Scientist: Which surface does this antibody Fv cover on its target, a DUF2384 domain-containing protein from Cytophagales?

The target sequence: MTVRMVNERLGGYGVLKHAVNNSFDLALLAEKGIPKAAIQHLADSAGIDAREIIALLPVTPRNLLRYDETDLLSNVVSDHLIALADLFAVGTRVLGNEYFLDWLHREILALGNEKPIHYLRTHAGIDLVKTELGRMEHGIFA

The starting heavy and light chains: VH: QVQLVQSGAEVKKPGASVKVSCKAFGYTFTKYGIHWVRQAPGQGLEWVGWISDNGYNTNYAQKFQGRVTMTRDTSISTAYMELSRLRSDDTAVYYCARTLFGNFALLIWGQGTMVTVSS VL: DIQMTQSPSSVSASVGDRVTIACRASESINSYLNWYQQRPGKAPQLLIYAASTLQSGVPSRFSGSGSGTDFTLTINSLQPEDFATYYCQQDQGFTWTFGGGTKLEIK

Computed backbone of the complex, before any changes:
């Protein structure tokens, strides 16, 4: 389920140029690299400005200006983009599109009274936010 | 014009169930969740619960947990609240409400549906 | 759940008066507090969101302030249409709880 949603959020076969049906396929994508165009697709599907997504990636905006839309991102950047797409798929599933977007930008007491989006520059931070979403999904509301 | 239109008043006996509908007009239904809020005669507002814009998640106030079910049908832009095992203190006006864009405040309210539970 | 305590439960005032209504949360809700006006027989109407932001079309005589646990709604120079019941409501958690309400009556 999550694999299909990650694939769609990154632009699907039309952007990725590979079938993505399982976790093995995602691992191969991270190693081969994901096209730069996938950044905008993730941003569009989440309703987030692409500049905010770029700010979360381990690459400078200046360095990204050297890329055409079909150029492959490094495996480190590609791996992080996949992790963001997975997080956004989980967040949308748990909160819906409306509340997930607003939730990312609200101070959350369970996250040290900080905005979830401020944790998303690292895999450890992404995992922290996913854990909180999992608690919310499993009936720890209120 | 953005509006929420609710089903008509209901009279029920204790132990029965009621299902109230809330039809949306004038906006993209799938972009917003729906909240349900009730008000007993002469009393304050009480949040009952919420269903997400995509319909996959609900959250209910603790006192209604196990008795309330919220659903939505995107093909007819309609949300539903079903309350079971009714008792006299469930007599209230039930409102559906939609949020302000980009905020959780409740901007658009239905006209309310009176549910009366009496023997 | 976050409990909201509203005071007073009722207040009598005259046209032209200044009225302040208080709302207290059982734990910090940052600025995630909303105010509603409800006239008899009508659905509530949003007045203020995010503690202090006036909803479009709301007269400037209404103002909200506070953060953390203590919030106020102030109505400067009451008008006849302001006699209604006022509710605070938190949206920090996903339980959207309301205060008990404050009925504002004509003196």
């Amino acid at each position: 389920m999550t694999v299909r949603m990650v694939n769609e959020r990154l632009g699907g076969y039309g952007v990725l140029k590979h079938a993505v049906n399982n976790s093995f396929d995602l691992a191969l994508l991270a190693e081969k690299g994901i096209p730069k165009a996938a950044i905008q697709h993730l941003a569009d599907s989440a309703g987030i400005d692409a500049r905010e997504i770029i700010a979360l990636l381990p690459v400078t905006p200046r360095n990204l200006l050297r890329y055409d839309e079909t150029d492959l991102l490094s495996n480190v950047v590609s791996d992080h983009l996949i992790a963001l797409a997975d997080l956004f798929a989980v967040g949308t599933r748990v909160l819906g599109n409306e509340y997930f977007l607003d939730w990312l930008h609200r101070e959350i007491l369970a996250l040290g009274n900080e905005k979830p989006i401020h944790y998303l520059r690292t895999h450890a931070g992404i995992d922290l936010v996913k854990t909180e979403l999992g608690r919310m999904e499993h009936g720890i509301f209120a | 014009q953005v509006q929420l239109v609710q089903s008509g008043a209901e009279v029920k006996k204790p132990g029965a169930s009621v299902k109230v509908s809330c039809k949306a007009f004038g906006y993209t239904f799938t972009k917003y969740g729906i909240h349900w809020v009730r008000q007993a005669p002469g009393q304050g507002l009480e949040w009952v619960g919420w269903i997400s814009d995509n319909g996959y998640n609900t959250n209910y106030a603790q006192k209604f947990q196990g008795r309330v079910t919220m659903t939505r049908d995107t093909s007819i832009s309609t949300a539903y609240m079903e309350l079971s095992r009714l008792r006299s203190d469930d007599t209230a006006v039930y409102y559906c409400a939609r949020t302000l864009f980009g905020n959780f405040a409740l901007l658009i309210w239905g006209q309310g549906t009176m549910v009366t539970v009496s023997s | 759940d976050i409990q909201m305590t509203q005071s007073p439960s009722s207040v009598s005032a005259s046209v032209g008066d200044r009225v302040t209504i208080a709302c207290r949360a059982s734990e910090s809700i940052n600025s995630y507090l909303n105010w509603y006006q409800q006239r008899p027989g009508k659905a509530p109407q949003l007045l203020i969101y995010a503690a202090s932001t006036l909803q479009s079309g709301v007269p400037s005589r209404f103002s909200g302030s506070g953060s953390g646990t203590d919030f106020t709604l102030t109505i400067n120079s009451l008008q006849p249409e302001d006699f209604a019941t006022y509710y605070c409501q938190q949206d920090q958690g996903f339980t959207w709880t309301f205060g008990g309400g404050t009925k504002l009556e004509i003196k």

Colleague: It covers a patch of helices and adjoining loops, with hydrophobic side chains, charged groups and exposed backbone. All structures and binding outcomes here are computer predictions, not measurements. Numbering runs sequentially along each chain rather than following an antibody scheme.

Scientist: What happens with heavy W50L plus light W96F?

Colleague: Both tryptophans rest against target Tyr99, and heavy Trp50 also meets target Leu95. The pair is predicted to diminish binding relative to the start, our reference. No reliable placement emerges, but smaller side chains probably cover this patch less fully.

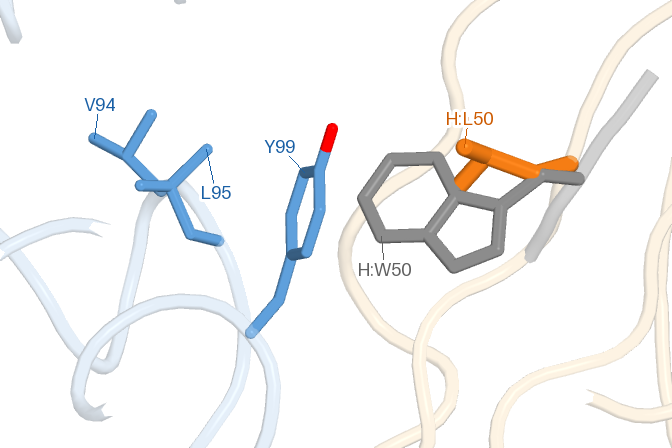
Heavy W50L near target Val94, Leu95 and Tyr99, with the old side chain gray, the new one orange and target residues blue. These views use one predicted model apiece and draw its polar contacts as dashes; some don't hold up in repeat predictions, and the text doesn't count them.

Scientist: And heavy D53N?

Colleague: Heavy Asp53 lies against target Gly96 and Asn97 and hydrogen-bonds to the backbone of Asn97 and Glu98. This replacement is predicted to diminish binding sharply. The new contacts are uncertain, though a carboxylate may accept those backbone hydrogen bonds better than a neutral amide of similar shape.

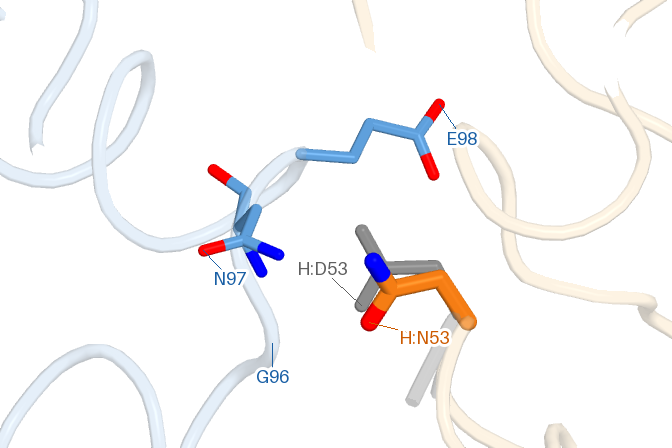
Heavy D53N, overlaid on the reference pose, with target Gly96, Asn97 and Glu98.

Scientist: What about heavy N57D with light N30I?

Colleague: Heavy Asn57 hydrogen-bonds to the backbone of target Arg93 and Val94 and leans on Val94, while light Asn30 hydrogen-bonds to target Asn113. Predicted binding is greatly diminished, and the complex has no dependable arrangement. Both new side chains lack a hydrogen-bond donor, so either could be responsible.

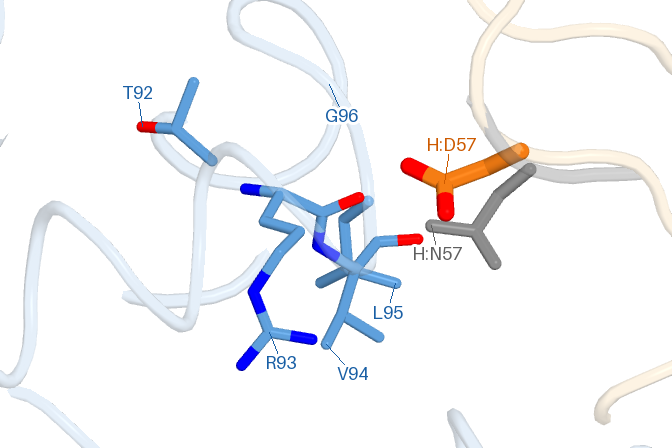
Heavy N57D, overlaid on the reference pose, with target Thr92 through Gly96.

Scientist: How does heavy G33L with heavy F104T fare?

Colleague: The backbone of heavy Gly33 hydrogen-bonds to target Glu98, and heavy Phe104 contacts target Tyr99, Asp102 and Arg106. The variant is predicted to diminish binding severely. Without a trustworthy structure, I can only suggest that leucine crowds the glycine's site or threonine leaves a gap.

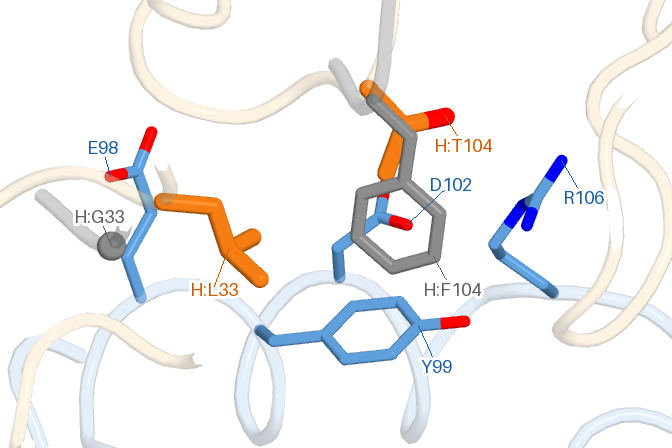
Heavy F104T and G33L with target Glu98, Tyr99, Asp102 and Arg106.

Scientist: Suppose the heavy chain carries N59R and T99V?

Colleague: Heavy Asn59 touches target Phe141, while heavy Thr99 hydrogen-bonds to target Glu98 and sits against target Tyr99. Together the replacements strongly diminish predicted binding and leave the geometry unresolved. Valine lacks the bonding hydroxyl, and arginine brings charge to a hydrophobic spot, but their effects cannot be separated.

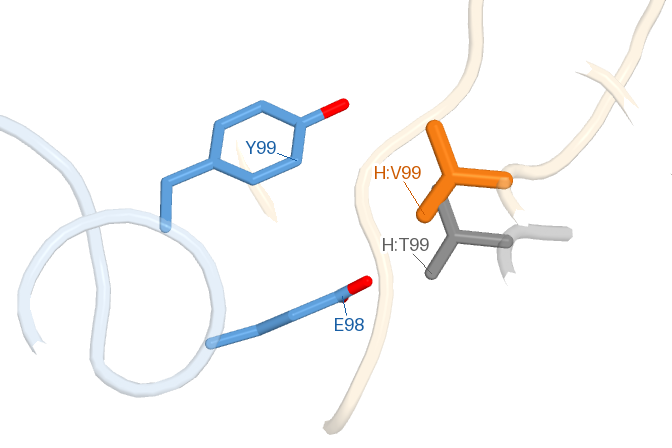
Heavy T99V with target Glu98 and Tyr99.

Scientist: What does heavy N59M do?

Colleague: It replaces that same asparagine beside target Phe141 and is predicted to boost binding, so this variant becomes the reference. Heavy Met59 settles against target Met136, although heavy Asn57 loses its bond to the backbone of target Arg93. A flexible, nonpolar side chain probably suits this hydrophobic corner.

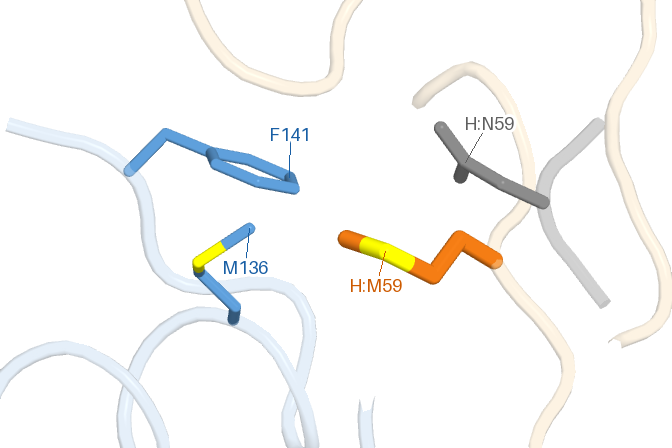
Heavy N59M with target Met136 and Phe141.

Scientist: From there, what about heavy D53T and light D91I?

Colleague: Heavy Asp53 touches target Gly96 and still bonds to the backbone of Asn97 and Glu98. Light Asp91 holds target Arg106 through a salt bridge and a hydrogen bond from its own backbone. The combination is predicted to diminish binding greatly. Its contacts cannot be assigned, but losing either well-matched carboxylate could be costly.

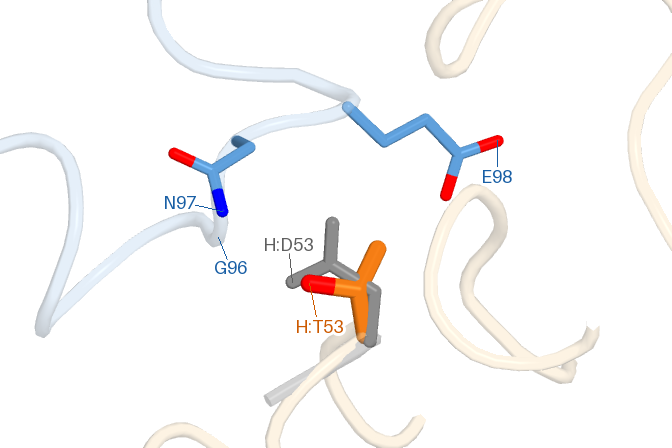
Heavy D53T, overlaid on the reference pose, with target Gly96, Asn97 and Glu98.

Scientist: And heavy Y56R?

Colleague: Heavy Tyr56 only grazes target Arg93. Replacing it diminishes predicted binding. The new arginine finds no lasting partner, and bonds to the target backbone disappear between heavy Asp53 and Glu98 and between heavy Asn54 and Thr92. Repulsion from target Arg93 may shift the loop.

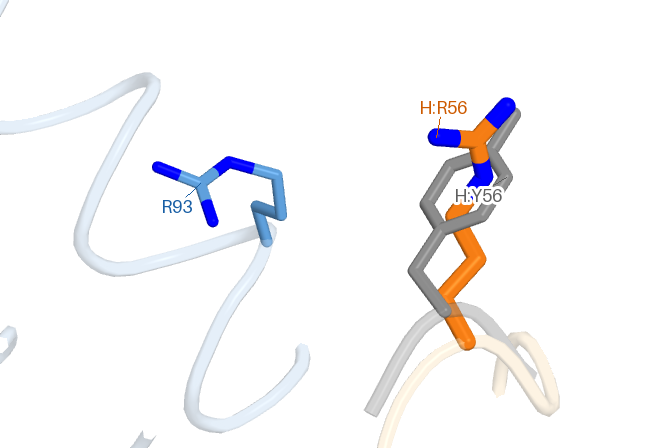
Heavy Y56R with target Arg93.

Scientist: How about heavy T99Y?

Colleague: The threonine bonds to target Glu98 and contacts target Tyr99. Tyrosine here is predicted to diminish binding. It merely brushes those residues, and heavy Tyr32 loses contact with target Glu98, suggesting the ring is too bulky.

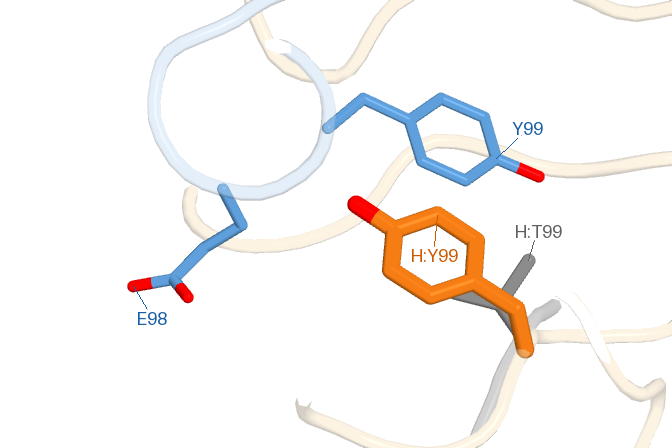
Heavy T99Y with target Glu98 and Tyr99.

Scientist: What if light N30S accompanies heavy T99Y?

Colleague: This alters the hydrogen-bond partners of both target Asn113 and Glu98. Against the reference, modelled binding is steeply diminished, with no credible docking. Since the drop exceeds that for heavy T99Y alone, light Asn30 seems useful, perhaps because serine cannot reach as far.

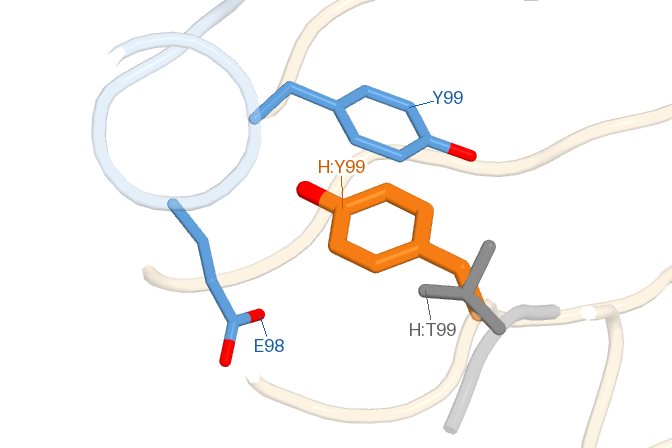
The heavy T99Y replacement beside target Glu98 and Tyr99.

Scientist: And heavy T99S with light F94V?

Colleague: Heavy Thr99 has the same partners, and light Phe94 lies against target Tyr99 and Met136. This pair is predicted to boost binding and joins heavy N59M in the reference. Heavy Ser99 keeps the bond to target Glu98 and the contact with Tyr99, while light Val94 meets target Met136 and Phe141. Smaller residues of similar chemistry may fit more easily, though neither can be credited alone.

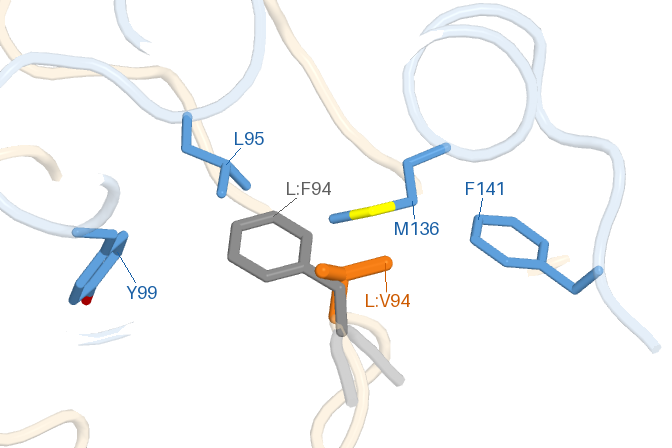
Light F94V with target Leu95, Tyr99, Met136 and Phe141.

Scientist: What comes of heavy F104R?

Colleague: The phenylalanine spans target Tyr99, Asp102 and Arg106. Predicted binding is essentially unchanged, so the reference stays. Heavy Arg104 forms a salt bridge with target Asp102 but sits near the positive target Arg106. Heavy Asn103 gains contacts with target Glu98 and Tyr99, while heavy His35 and Ser99 lose theirs with that tyrosine. The gains and losses plausibly cancel.

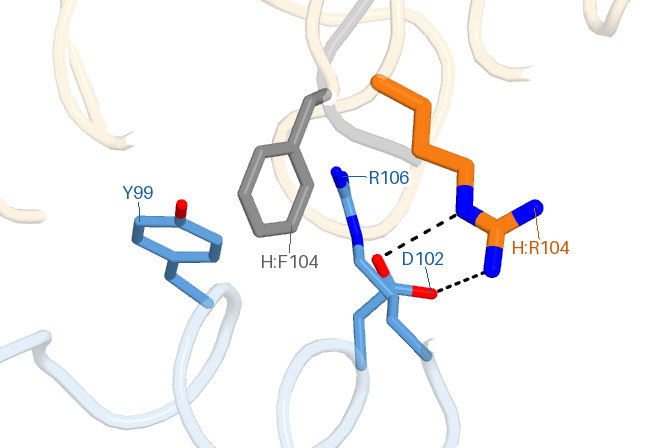
Heavy F104R with target Tyr99, Asp102 and Arg106.

Scientist: And heavy T58A together with heavy F104R?

Colleague: Heavy Thr58 has no persistent target contact, and heavy Phe104 sits as before. The prediction is a boost in binding, making this the reference. Heavy Arg104 again pairs with target Asp102 near Arg106, and heavy Tyr56 now rests on target Arg93. The difference from the previous variant points to heavy Ala58, at least alongside the arginine. It makes no stable contact that explains this, so it may act through loop shape.

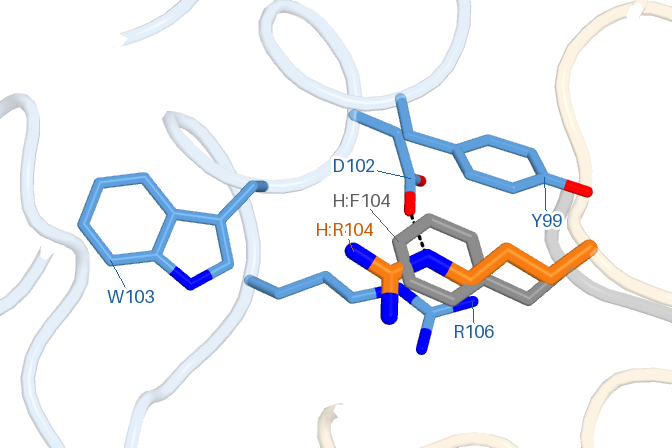
Heavy F104R with target Tyr99, Asp102, Trp103 and Arg106.

Scientist: What about Y32A and D91G in the light chain?

Colleague: Light Tyr32 lies against target Arg106 and hydrogen-bonds to Glu107, while the backbone of light Asp91 bonds to that arginine. These replacements are predicted to diminish binding drastically. The bound arrangement is unclear, but alanine removes the ring and hydroxyl, and glycine may loosen its loop.

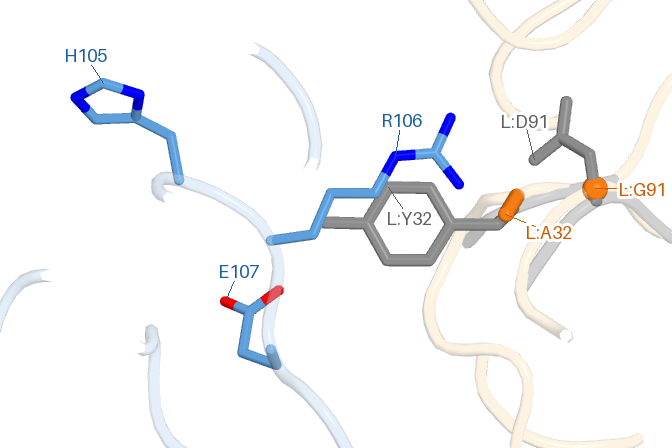
Light Y32A and D91G, overlaid on the reference pose, with target His105, Arg106 and Glu107.

Scientist: Which design comes out best overall?

Colleague: The one with heavy T58A, N59M, T99S and F104R plus light F94V. Together they are predicted to boost binding greatly over the start, although confidence in the modelled interface is only moderate.

Its sequences: VH: QVQLVQSGAEVKKPGASVKVSCKAFGYTFTKYGIHWVRQAPGQGLEWVGWISDNGYNAMYAQKFQGRVTMTRDTSISTAYMELSRLRSDDTAVYYCARSLFGNRALLIWGQGTMVTVSS VL: DIQMTQSPSSVSASVGDRVTIACRASESINSYLNWYQQRPGKAPQLLIYAASTLQSGVPSRFSGSGSGTDFTLTINSLQPEDFATYYCQQDQGVTWTFGGGTKLEIK

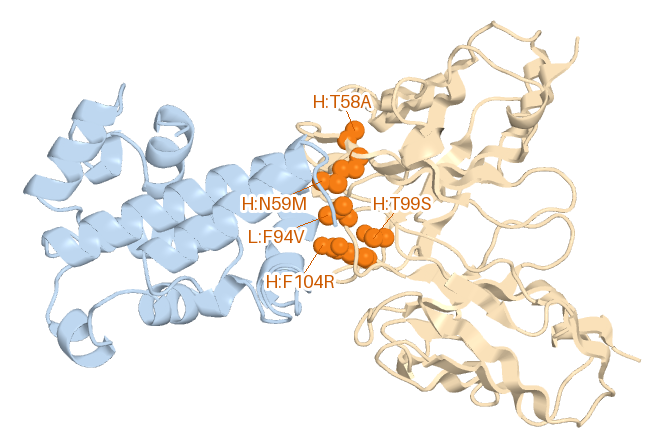
The whole final complex, with the target pale blue, the binder pale orange and side chains that differ from the start as orange spheres.

Scientist: So what does this target want from a binder?

Colleague: The predictions favor hydrogen bonds to the target backbone between Thr92 and Glu98, supplied by heavy Asp53, Asn54 and Asn57. The aspartate has the clearest support, since even asparagine substitutes poorly. Near target Met136 and Phe141 they favor nonpolar side chains, namely heavy Met59 and, less certainly, light Val94.

Paired replacements also suggest keeping aromatic heavy Trp50 on target Leu95 and Tyr99, light Tyr32 and Asp91 around target Arg106, and polar light Asn30 at target Asn113. Heavy position 99 suits a small hydroxyl-bearing residue, although its contacts do not persist in the final model. Heavy Arg104 can pair with target Asp102, but a gain appears only with heavy Ala58. The predictions discourage bulk at heavy 99, positive charge at heavy 56, and stripping away the polar groups that engage the target's backbone and Arg106.